User: The target is an AraC/XylS family transcriptional regulator from Bacillota.

Target sequence: MRKEELFLHLLEELIRHYSDVTFLSSVPEPSDEVKMVCEFLEEHYAENVTLNDLSELTGWSKYHLLRSFTKQKGITPNSYMETIRINQAKKLLEQVVRPIDAAFQTGFSDQSHMTKFFKRQVGLTPKQYMKIFEKELHR

Starting minibinder: SPAELQENLEIYTALVKSLFGESGIRLSRAELRRLLQNSPGFSEELIEEILNYLYGEDPNAKFSIPEVVDKVQEFLKSLDQ

Expert: All structures and effects on binding described here are computed, not measured.

User: In the first trial, can L19->E be regarded as beneficial for engaging the target?

Expert: No, it is predicted to be inconsequential. In binder helix 1, L19 only grazes target T70 and K71, whereas glutamate rests against target F23 and forms salt bridges with R67 and K71. The cost of shedding water from these charges may offset their pairing. The starting design remains the running best.

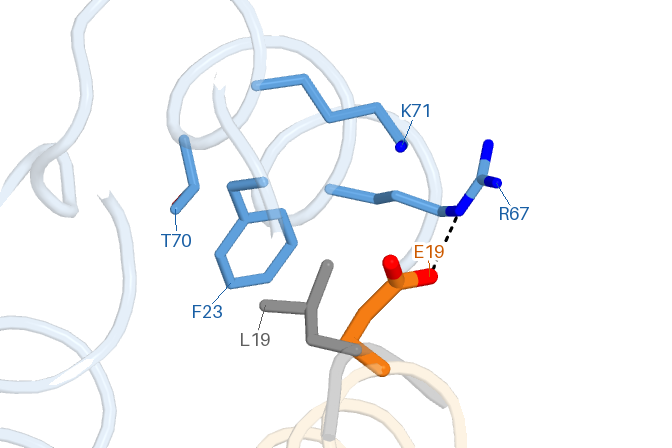
L19->E, with the old side chain in gray, the new one in orange, and target F23, R67, T70 and K71 in blue. Dashes in these pictures mark polar contacts in a single prediction; the description keeps to bonds found in a majority of the models.

User: Would S18->V disrupt binding?

Expert: No, predicted binding looks undisturbed. At this helix 1 position, serine and valine both make only glancing contact with target Y63 and R67. Valine is probably too short to engage either, and the edit is not kept.

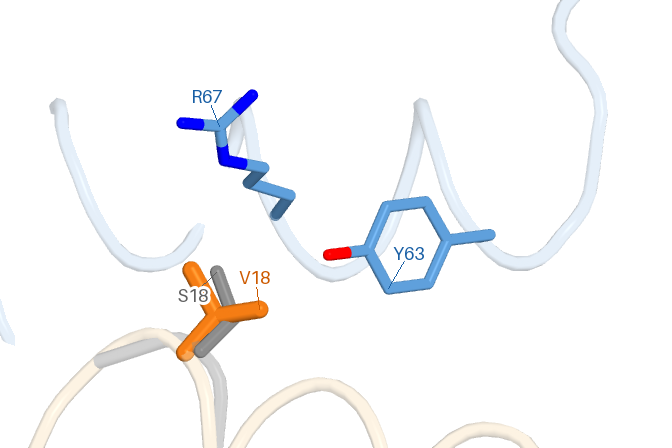
S18->V beside target Y63 and R67.

User: Does F42->H improve binding, or is it a liability?

Expert: Neither; it is modelled as neutral, so F42 stays. This binder loop residue lies against target L6 and L10, and histidine keeps only L6. Binder N38, S39 and P40 lose backbone hydrogen bonds to target R120, K116 and H9, respectively. Binder L46 gains contact with target L6, which may partly compensate.

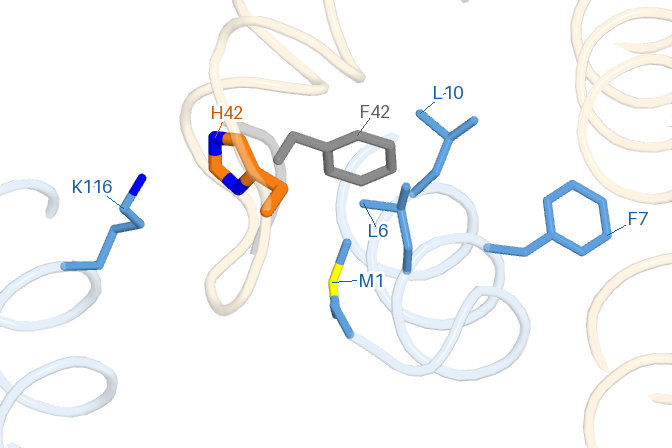
F42->H with target M1, L6, F7, L10 and K116.

User: Say whether L35->I hurts or helps binding.

Expert: Neither, by prediction. In binder helix 2, L35 sits against target H17 and Y18, and isoleucine adds target E13 and L14. The wider contact brings no clear benefit, perhaps because the two isomers bury similar amounts of nonpolar surface. Leucine stays.

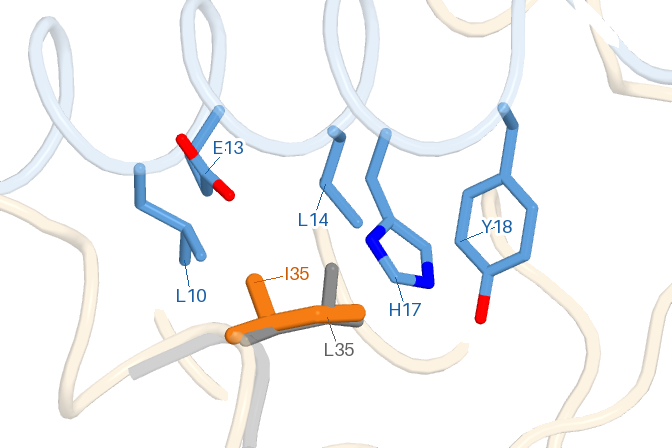
L35->I among target L10, E13, L14, H17 and Y18.

User: Can D80->P be considered beneficial?

Expert: No, its computed effect is negligible, and it is not adopted. D80, in binder helix 4, forms a salt bridge with target K3, while proline has no persistent partner on the target. Binder V72 also loses contact with target F7. A new backbone hydrogen bond between binder L79 and target K3 may help cover these losses.

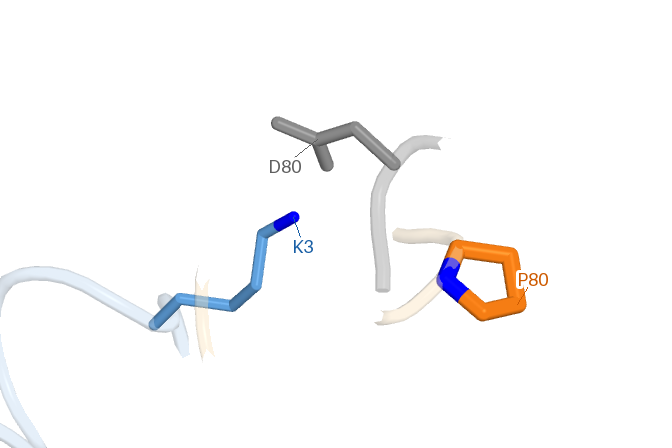
D80->P near target K3.

User: Would F42->I disrupt binding to the target?

Expert: No, binding is expected to hold steady. Isoleucine retains target L6 but gives up L10. Binder N38 and P40 lose their backbone hydrogen bonds to the target, and binder S39 no longer rests on target H9. The contacts do not explain why this costs so little. The running best is unchanged.

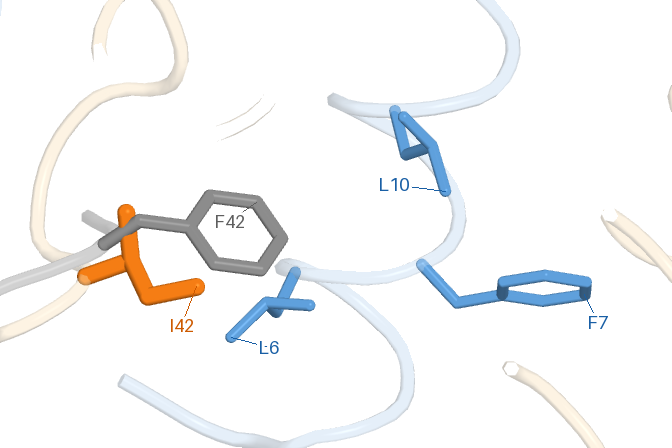
F42->I with target L6, F7 and L10.

User: Is F42->V an improvement or a liability?

Expert: Neither; the prediction is neutral, and valine is not kept. It also reaches target L6 without L10, and the backbone hydrogen bonds of binder N38 and P40 disappear, as does binder L5's contact with target E5. New contacts from binder F20 to target L14 and binder L46 to target L6 may balance this.

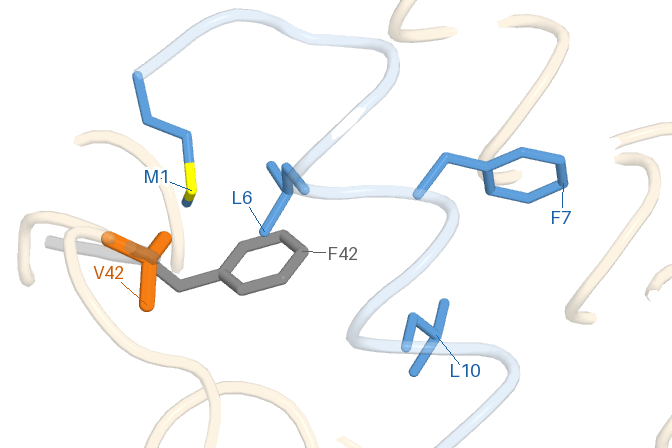
F42->V alongside target M1, L6, F7 and L10.

User: Say whether F42->L hurts or helps.

Expert: Neither, in the model, so phenylalanine remains. Leucine holds target L6 and loses L10, while binder S39 loses contact with target H9. Histidine, isoleucine, valine and leucine all fare about as well as phenylalanine, suggesting that reaching target L10 from here is dispensable.

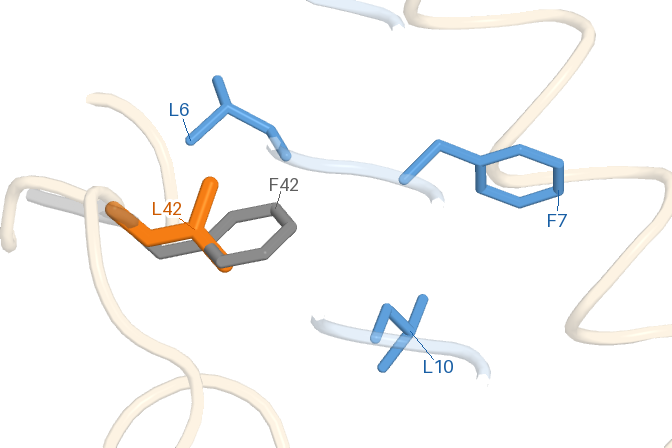
F42->L next to target L6, F7 and L10.

User: Can Q73->R be regarded as beneficial for engagement?

Expert: No, it makes little predicted difference and is set aside. Glutamine and arginine both lie against target F7 from binder helix 4. Their methylene groups probably serve equally well, and the added charge forms no salt bridge with the target.

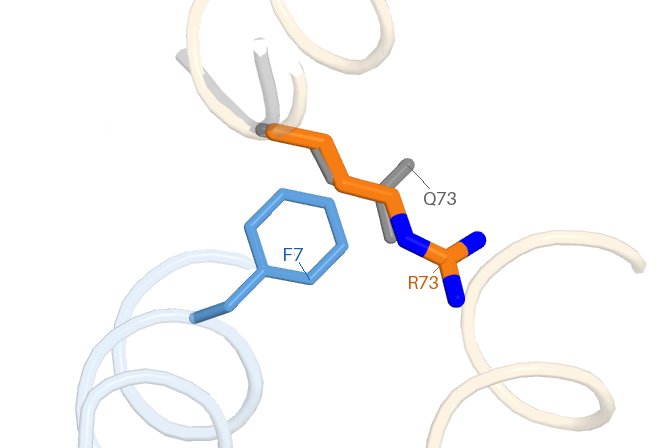
Q73->R beside target F7.

User: Would Q37->K disrupt binding?

Expert: No, modelled binding is much the same. This position in binder helix 2 makes a backbone hydrogen bond to target K116 with either residue, which plausibly explains why the side chain matters little. Q37 stays.

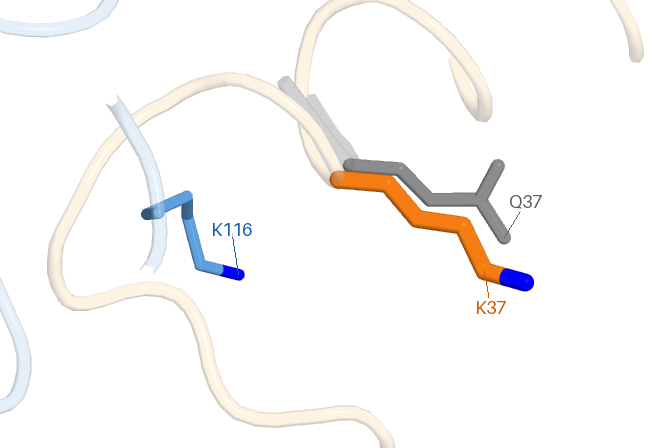
Q37->K near target K116.

User: Does S39->V improve binding, or is it a liability?

Expert: Neither; it is computed to be neutral. In the binder loop, valine preserves serine's contact with target H9 and backbone hydrogen bond to K116, and adds target L10 and E13. Binder L35 gains target L14, but binder L5, L36 and V72 lose target E5, L10 and F7, respectively. Packing seems merely redistributed, and serine stays.

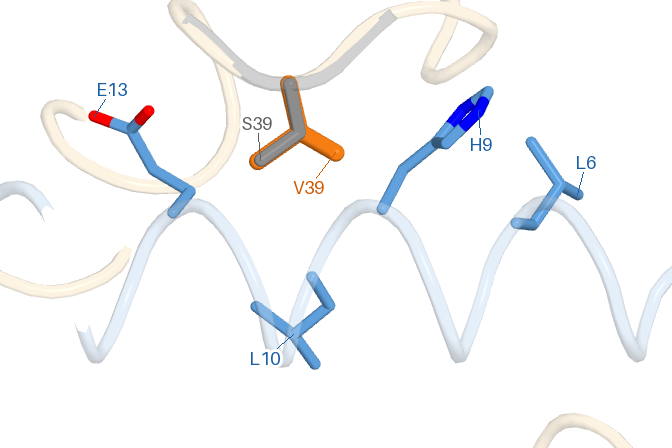
S39->V among target L6, H9, L10 and E13.

User: Say whether G41->T hurts or helps binding.

Expert: Neither, according to the prediction. The binder's loop glycine only skims target M1, L6 and K116, while threonine settles against M1 and H9. Binder L35, S39 and P40 gain contacts, but binder L5 and L36 lose some, and Q37 loses its hydrogen bond to target K116. These shifts may cancel out, and the edit is dropped.

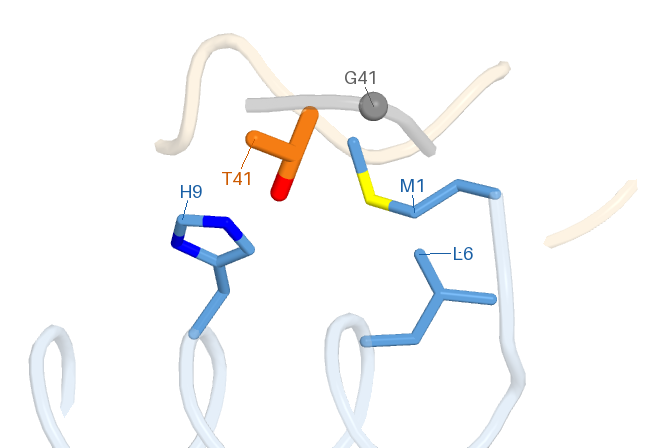
G41->T with target M1, L6 and H9.

User: Can Q37->E be counted as beneficial?

Expert: No, it is expected to be inconsequential. The backbone hydrogen bond to target K116 persists, and glutamate adds no salt bridge. Neither charge matters much here, consistent with a position that acts through its main chain. The starting design is still the running best.

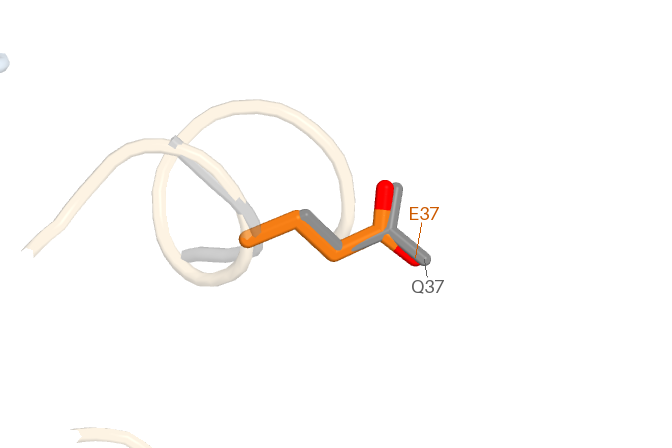
Q37->E, with no target residue close enough to be drawn.

User: Would L9->V disrupt binding to the target?

Expert: No, it enhances predicted binding and is carried into the running best. In binder helix 1, valine meets the same target residues as leucine: E4, F7 and L8. Neighbouring binder N8 now also rests against target L8. The shorter hydrophobic side chain may let the helix seat more snugly, though valine's own contacts do not explain the gain.

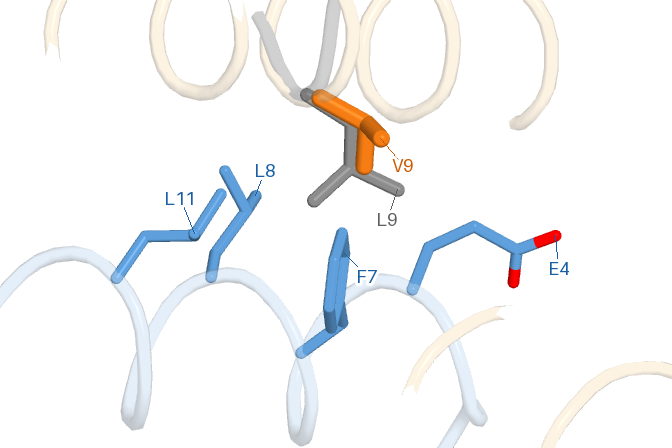
L9->V among target E4, F7, L8 and L11.

User: Does adding N38->W improve binding, or is it a liability?

Expert: It improves binding in the model, so the running best now carries L9->V/N38->W. In binder helix 2, asparagine touches target E13 and makes a backbone hydrogen bond to R120. Tryptophan gives up that bond but lies against target E13, K116 and R120, while binder I65 gains target L14. These charged residues have nonpolar stems, which the broad indole ring probably covers better than a small amide can.

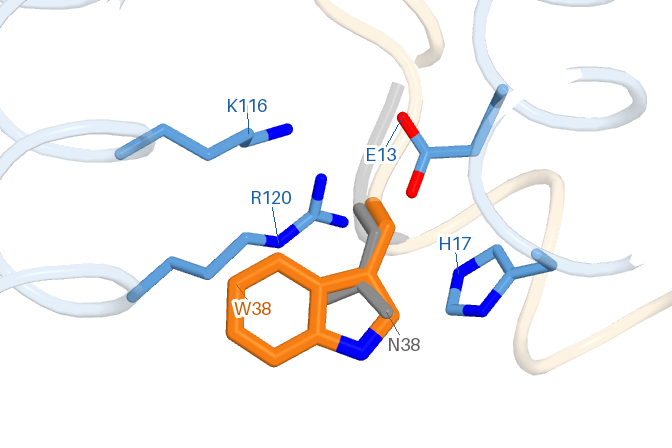
N38->W with target E13, H17, K116 and R120.

User: Say whether L35->I hurts or helps on this background.

Expert: Neither; it is again predicted to be neutral and is left out. Leucine here contacts target E13 and H17, and isoleucine adds L14. However, binder I65 loses target L14, so one residue may simply take over from another. A hydrogen bond that binder S18 makes to target R67 in the running best also disappears.

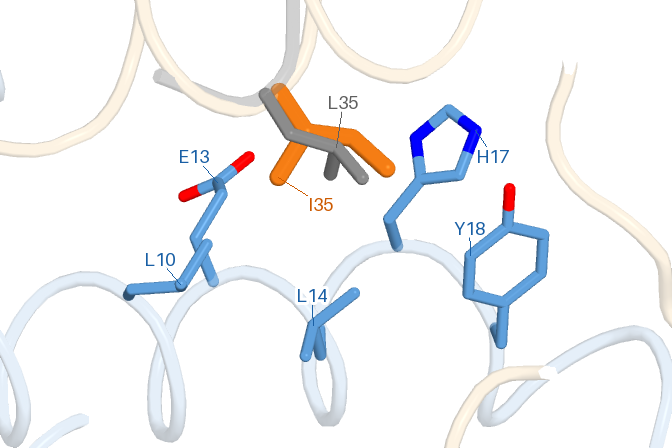
L35->I beside target L10, E13, L14, H17 and Y18.

User: Can S18->W be regarded as beneficial?

Expert: No, it is predicted to be detrimental and is rejected. Tryptophan leans on target R67 but removes serine's hydrogen bond to it. Binder L15 and L19 gain contact with target I15, without rescuing the design. Since valine is tolerated here in the starting design, the trouble may be a bulky ring in polar surroundings, beyond the lost bond alone.

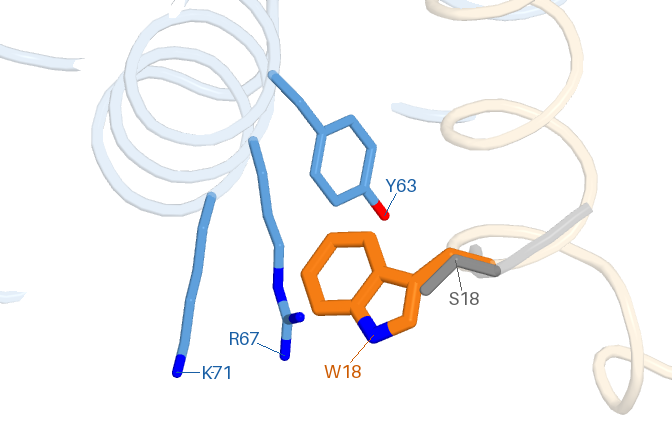
S18->W near target Y63, R67 and K71.

User: Would L36->V disrupt binding?

Expert: No, computed binding looks undisturbed. In binder helix 2, leucine rests on target L10, which the shorter valine scarcely reaches, and binder W38 loses target E13. Neither contact appears essential, but with nothing gained, L36 stays.

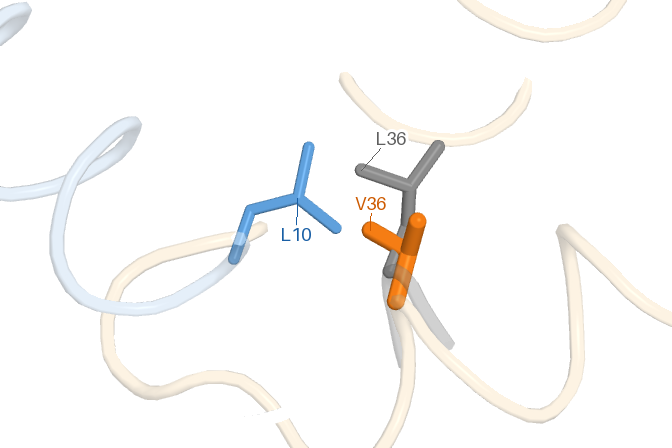
L36->V beside target L10.

User: Does S18->E improve binding, or is it a liability?

Expert: It improves predicted binding and joins the running best. Serine's hydrogen bond to target R67 gives way to salt bridges with target R67 and K71, packing against R67, and a hydrogen bond to Y63. Binder L15 gains target T70, while binder A14 loses target Y63. Glutamate appears to supply the reach and negative charge that suit this basic patch, a combination serine, valine and tryptophan all lack.

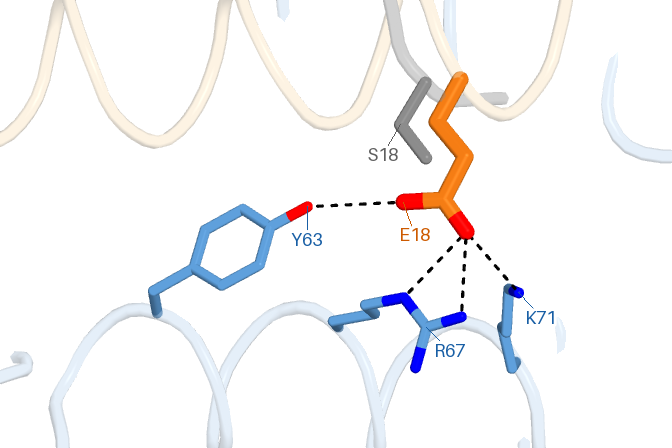
S18->E with target Y63, R67 and K71.

User: Which design is best overall?

Expert: The binder carrying L9->V/S18->E/N38->W. It is predicted to bind far better than the starting design, and its interface is modelled with confidence.

Its sequence: SPAELQENVEIYTALVKELFGESGIRLSRAELRRLLQWSPGFSEELIEEILNYLYGEDPNAKFSIPEVVDKVQEFLKSLDQ

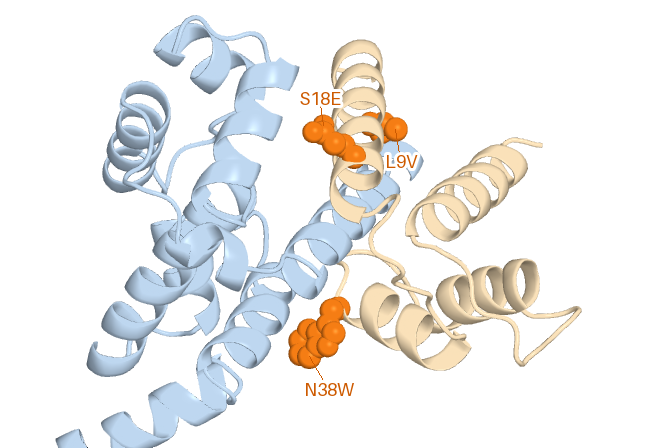
The whole final complex, with the target in pale blue, the binder in pale orange, and the side chains from L9->V/S18->E/N38->W as orange spheres.

User: What does this target want from a binder?

Expert: The predictions favor a hydrophobic face against target F7, L8, L10, L11, I15 and Y18. Binder V9, Y12, V16 and F20 in helix 1 and I65, V69, V72 and L76 in helix 4 supply much of it, while binder I11 and L15 cover the area around target L66. Binder P40 nestles against target H9, H113 and F117. Binder Y12 hydrogen bonds to target E12, and binder E7 and D80 pair with target K62 and K3. Most of these positions are unedited, so their importance is inferred from contacts.

The clearest predicted preferences in the binder are a compact hydrophobic valine at 9, a broad aromatic tryptophan at 38 against target E13 and R120, and glutamate at 18 facing target Y63, R67 and K71. Placement seems to matter, since glutamate at 19 pairs with the same basic residues in the starting design without a clear gain. Binder positions 35, 36, 37, 39, 41, 42, 73 and 80 tolerate the replacements tried.

The predictions argue against bulky tryptophan at binder position 18. They also give little reason to change the charge where only the backbone engages the target, or to add packing in one place at the expense of packing elsewhere.